Scientist: The target is a hemerythrin domain-containing protein from Burkholderiales, with this sequence: MKQQPAYEDAIDLLDADHKLVKKLFIDFGALVEDDAPPQFKQLVAAKICRELTIHAQVEEEIFYPAVREAIGDEALMDEAEAEHAQAKELIAKIEGMEADDEGFDDAVKSLGEMIDEHVHEEREQIFLKAKYADLDLRGMVPDLVARKKALQPGKPAPSRAKKTTRASAKKEHA

The starting binder is: QKKKKKEDYEVLKSIYKYLSGVLAILFKAAEDSGISEEGKEEIFEEMEELLDLILKIRYMMKEAQ

Modelled complex:
Amino acid sequence: MKQQPAYEDAIDLLDADHKLVKKLFIDFGALVEDDAPPQFKQLVAAKICRELTIHAQVEEEIFYPAVREAIGDEALMDEAEAEHAQAKELIAKIEGMEADDEGFDDAVKSLGEMIDEHVHEEREQIFLKAKYADLDLRGMVPDLVARKKALQPGKPAPSRAKKTTRASAKKEHA
Amino acid sequence: QKKKKKEDYEVLKSIYKYLSGVLAILFKAAEDSGISEEGKEEIFEEMEELLDLILKIRYMMKEAQ
């Protein structure tokens, strides 16, 4: 039985996602450096894409609307959502590739650079402004946790579509 | 101390090779039929955890060199 993580506030929760994804990109880099089997790279890349998709959806559905209302900076929030759209486009490209395809490693590396820049700007501008706004960041945590849980693949959501796993295991005889 | 570092590295390398082989077998098992798609999802979840462990061992190997 999984224990629910304790988060101080919404920013703490979202930063935990950033730290996990950063670690996963480092892991992917290590697999590339070692010339690891493509299936290992596929597994890490798939987890990166899944975690980022859930993270962006939770932000867009819950966090960003609340921040947009509280800080009144439409241009900043529009820019953040445009950056999410760019990341989603690259995620879709990666999810459509095999790990031994030409350009797969470069696509994942490009996503990592894009996310690193996005996270930096988000922390310096959106998170900073949200901290000083009239916004109950602690009170958001239950909704964020519940939504992240609902978006996870697997057991609790009987209507969840199954993952396609066979294409990613194509080269297995090492 | 030099001899101990070399022995630690060789032990870690053996573990790394063994677990990498187990992961390759799990990929093969998930690819072969007979398990439900829900069962495959559960296996992939375990494979993610195993790969995380393999990478931790890789970092320990680098420390032992």

Colleague: All structures and outcomes here are computed, and none has been checked by experiment.

Scientist: What happens with K40E, R58L and Y59T in the binder?

Colleague: The predicted effect is strongly negative, with no reliable binding arrangement. In the parent, R58 on the second helix lies against target A30 and D34 and forms salt bridges with E33 and D34, while K40 and Y59 make no lasting contact. Leucine cannot pair with those acids, but any of the edits could contribute.

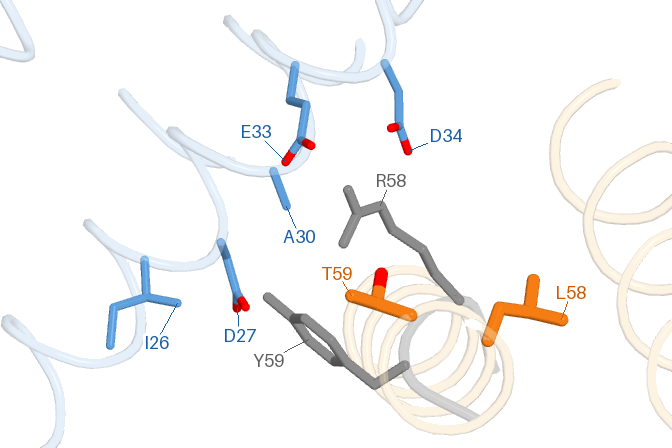
R58L and Y59T overlaid on the parent's pose near target D27, A30, E33 and D34, with old side chains gray, new ones orange and target residues blue. The close-ups each come from a single predicted structure, whose polar contacts are dashed; the discussion ignores those that don't recur across predictions.

Scientist: And R58K alone?

Colleague: It ranks lower. The binder shifts, and lysine keeps the salt bridge to target D34 but loses A30 and E33. Arginine's longer, broader charged end probably spans these acids better.

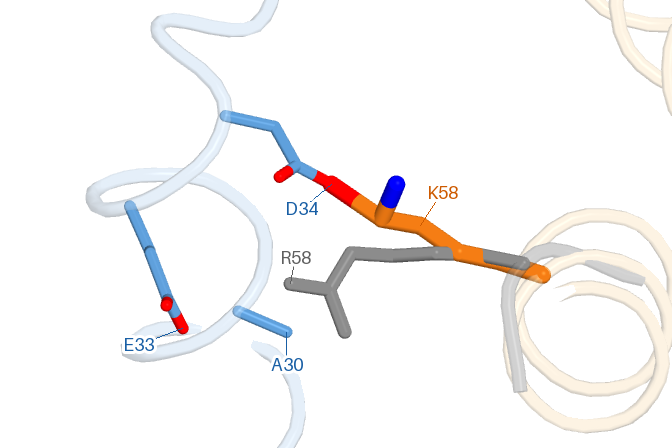
R58K beside target A30, E33 and D34.

Scientist: What about L55R?

Colleague: That is a large predicted loss, and the binder finds no convincing placement. L55, on the second helix, rests against target D27 and L31. Arginine could in principle pair with the aspartate, but its length and charge probably fit poorly beside L31.

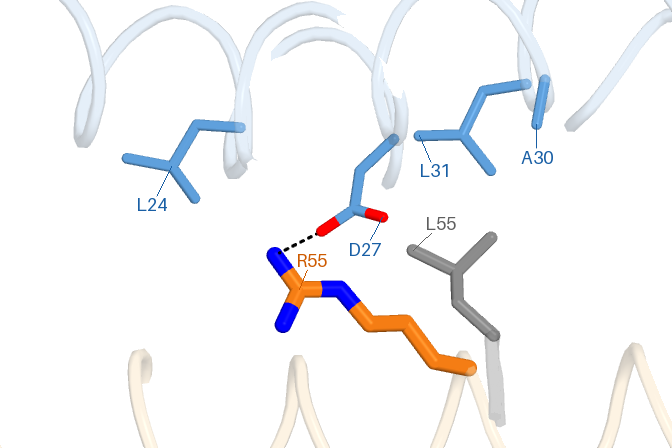
L55R near target L24, D27, A30 and L31.

Scientist: How do F27Y, E38K and L55A fare together?

Colleague: The calculation strongly disfavors them and gives no dependable pose. The parent's F27, on the first helix, nestles against target Q39, F40 and L43, whereas E38 has no steady partner. Adding a hydroxyl at that largely oily patch or shortening L55 might hurt, but the effects can't be separated.

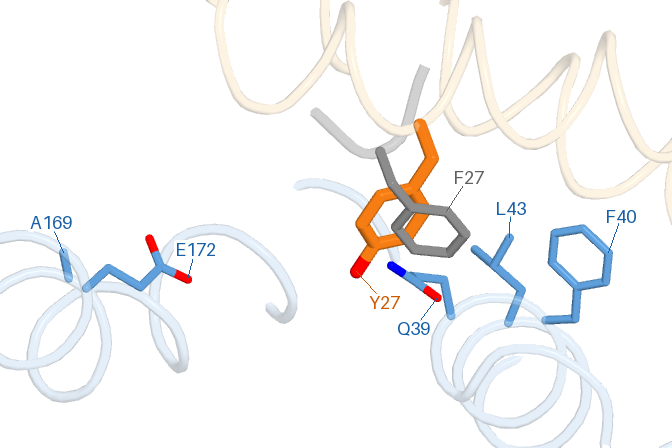
F27Y with target Q39, F40, L43, A169 and E172.

Scientist: And K40R, F44E and R58T?

Colleague: This design ranks far lower, again with its placement uncertain. Binder K40 has no regular contact, and F44 only grazes target L43. Glutamate brings charge toward that leucine and threonine gives up R58's charge pairing, so either may matter.

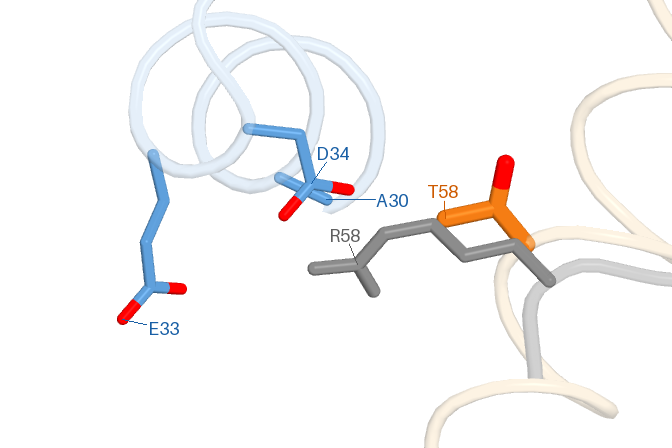
R58T near target A30, E33 and D34.

Scientist: What does Y59D do?

Colleague: The ranking is essentially unchanged. The binder shifts, but neither side chain holds a contact with the target, so the position seems to contribute little in this parent.

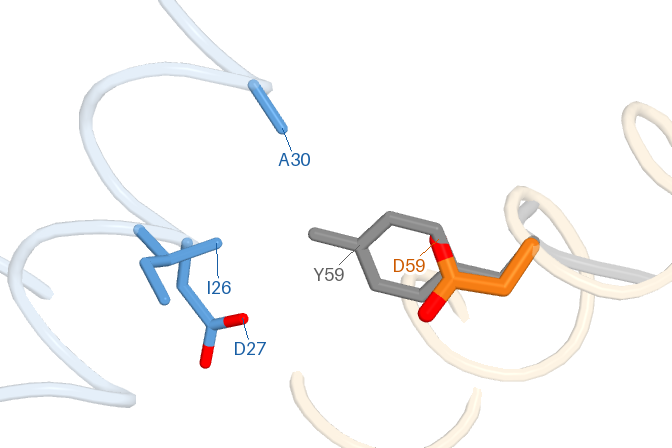
Y59D near target I26, D27 and A30.

Scientist: What about Y16K?

Colleague: It gives a predicted gain and becomes the parent. Both residues only brush target D34 from the first helix, and the pose moves. A positive charge may suit that acidic neighborhood, though the contacts don't establish why it helps.

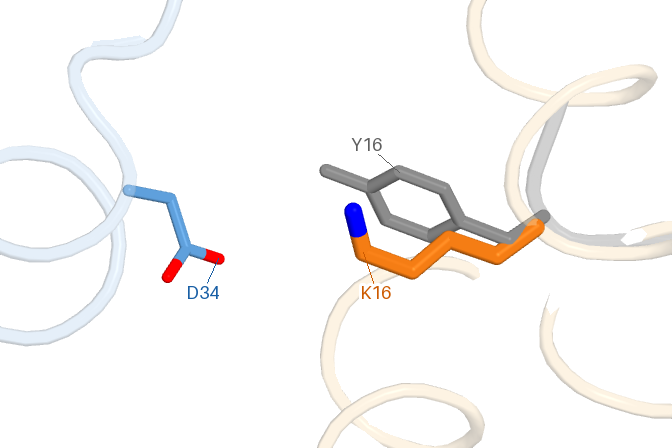
Y16K beside target D34.

Scientist: How about A24F, A30Y and R58I?

Colleague: The calculation favors them, and all three carry forward. On the first helix, F24 reaches target P37 and F40, where alanine had no stable contact, while binder position 30 stays off the interface. I58 still touches target D34 but gives up A30 and the salt bridges.

As the binder shifts, its K16 forms a salt bridge with D34, and its Y59 hydrogen-bonds to target D27 and leans on A30. These contacts may compensate for the arginine, but no single edit can take the credit.

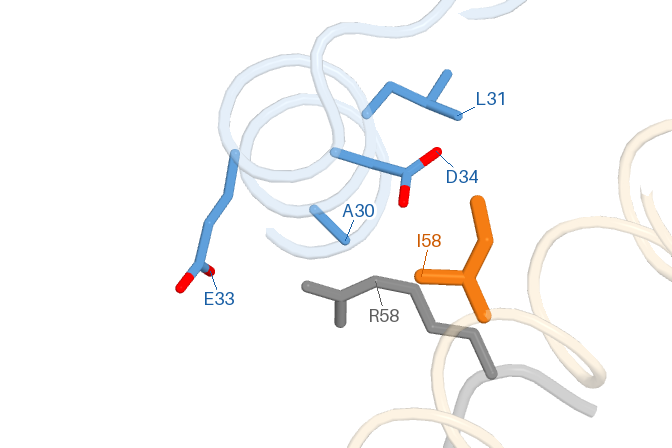
R58I with target A30, L31, E33 and D34.

Scientist: And L55A by itself?

Colleague: The predicted effect is strongly negative. Alanine keeps target D27 but loses L31, and binder Y59 lets go of D27 and A30. Binder K16 and I58 move against target D34 and A30, respectively, apparently without making up the difference. Leucine's bulk may both cover L31 and help seat the helix.

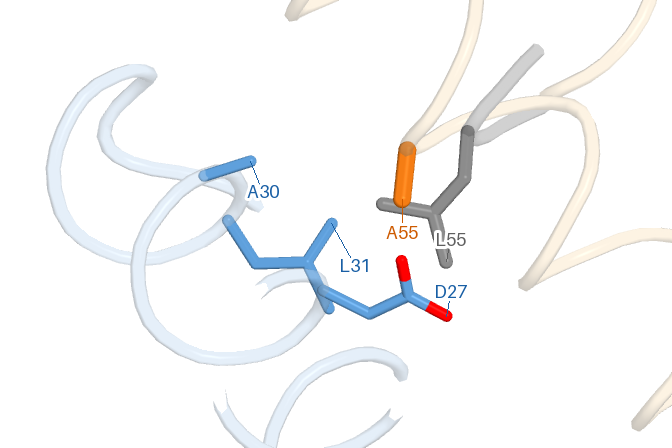
L55A beside target D27, A30 and L31.

Scientist: What happens with K16R?

Colleague: It ranks much lower. Both side chains form a salt bridge with target D34, so the contacts leave this loss unexplained.

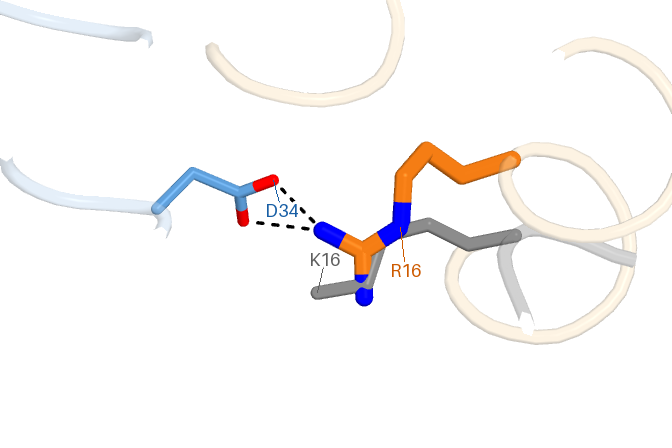
K16R beside target D34.

Scientist: And D52N?

Colleague: There is no clear predicted change, so the parent stays. D52, on the second helix, sits near the like charge of target D27. Asparagine removes that repulsion but finds no lasting partner.

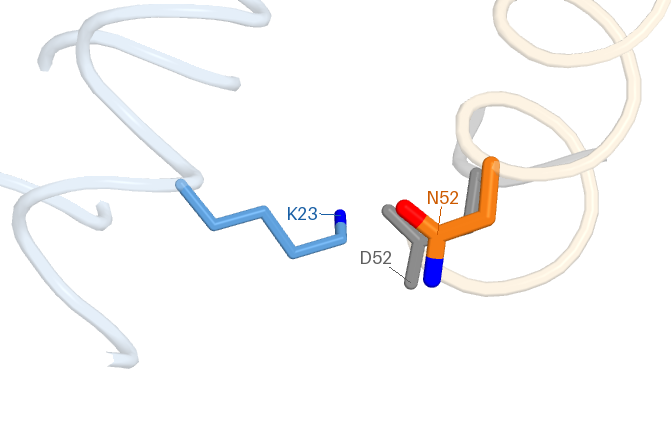
D52N near target K23.

Scientist: What about F24R?

Colleague: It ranks level with the parent and isn't kept. Arginine loses target P37 but stays against F40, and binder K16 draws closer to target D34. Arginine's hydrocarbon stem may stand in for part of the ring.

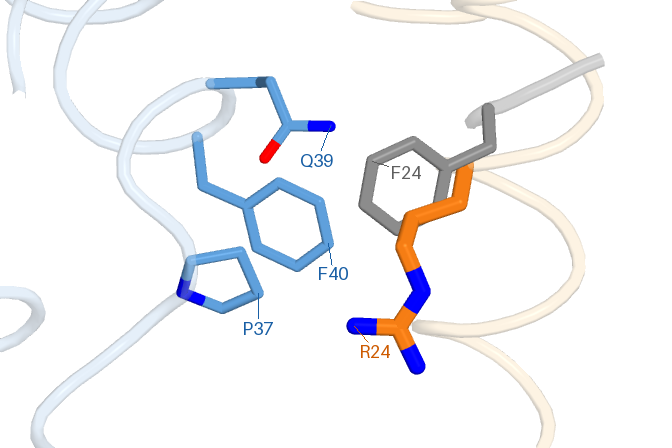
F24R with target P37, Q39 and F40.

Scientist: How do I54T, L55A and K62R do?

Colleague: Together they give a large predicted loss. Binder position 54 trades a faint contact with target F40 for one with L31. A55 loses L31, while R62 keeps lysine's salt bridge to target E33 and lies closer against it. Binder K16 and I58 gain contacts, but the bonds from E48 to target R50 and from Y59 to target D27 break. L55A alone is costly in this parent, so it is a plausible cause.

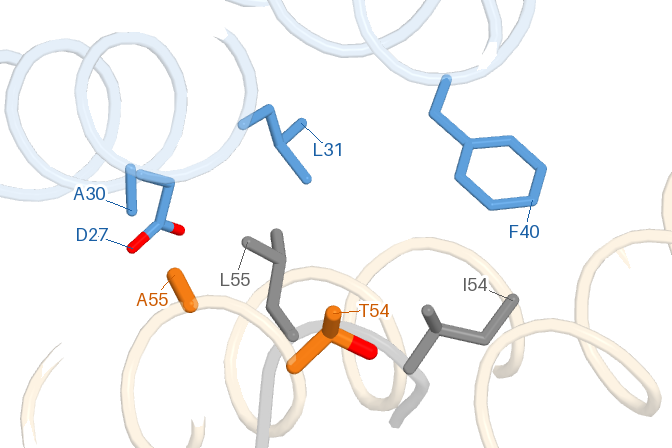
L55A and I54T near target D27, A30, L31 and F40.

Scientist: And F44Y?

Colleague: The predicted effect is positive, making this the new parent. Both rings rest on target L43 from the second helix. The hydroxyl shows no new bond, so the contacts don't account for the gain.

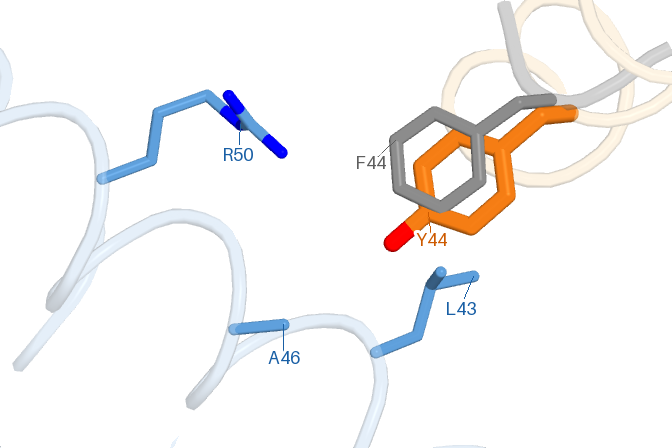
F44Y near target L43, A46 and R50.

Scientist: What does L55A do in this parent?

Colleague: It ranks lower. Position 55 again loses target L31, binder Y59 loses its hydrogen bond to target D27, and binder E48 leaves target L43. Binder K16, F27 and I58 pick up contacts, but these seem not to replace the leucine.

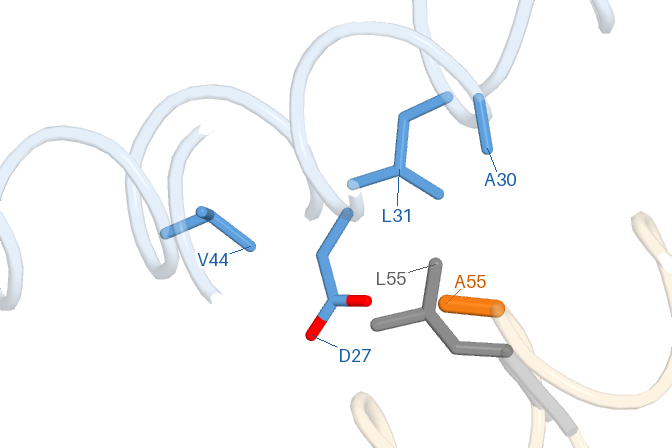
L55A with target D27, A30, L31 and V44.

Scientist: And D52E?

Colleague: The predicted effect is neutral, and the edit is set aside. In this parent, D52 pairs with target K23 while sitting close to target D27. Glutamate does neither, so the lost attraction and lost repulsion may cancel.

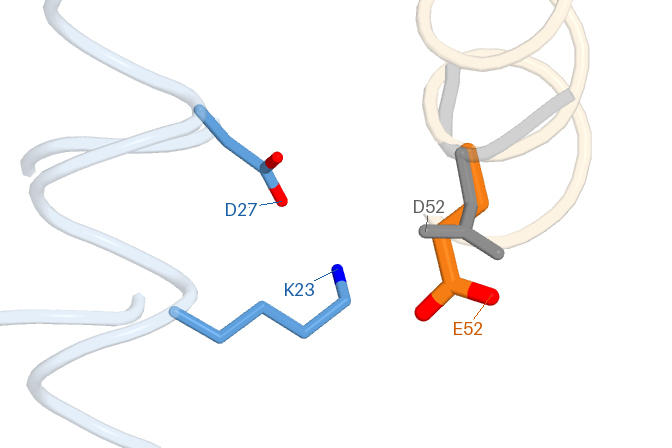
D52E near target K23 and D27.

Scientist: What about L51A, D52E and L55A together?

Colleague: The design ranks about the same, and the parent stays. L51, on the second helix, touches target L31, F40, L43 and V44, of which alanine keeps only L43. Yet A55 now reaches both D27 and L31. E52 forms salt bridges with target K23 and K47 and touches L24, though it is still near D27.

Binder L23 and F27 gain target L43, binder E48 moves from L43 to K47, and binder Y59 loses its contacts. The smaller side chains may let the helix settle differently, offsetting the usual cost of L55A.

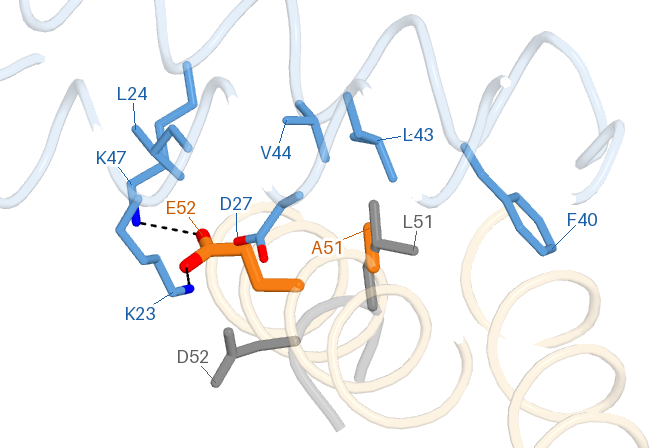
L51A and D52E among target K23, L24, D27, F40, L43, V44 and K47.

Scientist: And S14G?

Colleague: It makes no appreciable difference to the ranking and isn't retained. Neither residue at this first-helix position engages the target. Glycine tends to weaken helices, but no cost shows here.

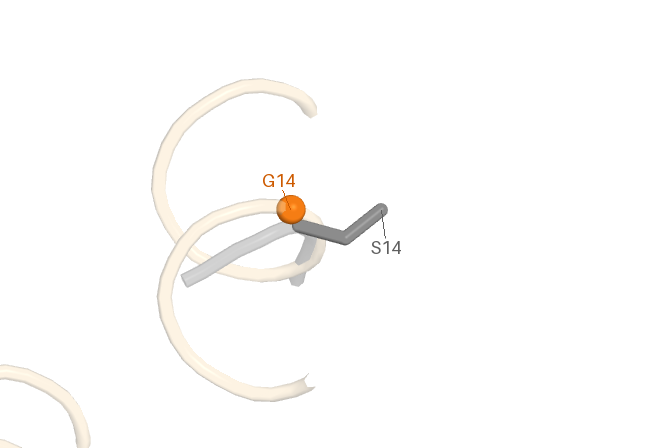
S14G, with no target residue close enough to be drawn.

Scientist: Which design is best overall?

Colleague: The one carrying Y16K, A24F, A30Y, F44Y and R58I. It ranks far above the start, with a confidently predicted interface. Its sequence is: QKKKKKEDYEVLKSIKKYLSGVLFILFKAYEDSGISEEGKEEIYEEMEELLDLILKIIYMMKEAQ

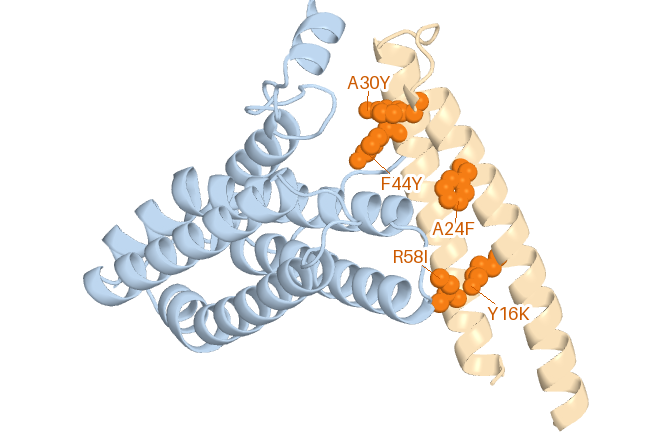
The final complex, with the target pale blue, the binder pale orange and side chains that differ from the start as orange spheres.

Scientist: So what does this target want from a binder?

Colleague: The predictions favor hydrophobic cover over target L31, P37, F40, L43 and V44. Binder S20, L23, F24 and F27 gather around F40, Y44, M47 and E48 meet L43, and L51 and L55 cover L31. Leucine is preferred at 55 and tyrosine over phenylalanine at 44, while 24 also accepts arginine.

Along the target's acidic edge, the favored design pairs binder K16 with D34 and K62 with E33, and hydrogen-bonds Y59 to D27. Position 58 can do without a charge, at least with K16 and F24 present. Position 52 tolerates aspartate, asparagine or glutamate.

The calculations argue against arginine at 16 or 55, lysine in place of the original R58, and shrinking L55, which is tolerated only alongside L51A and D52E.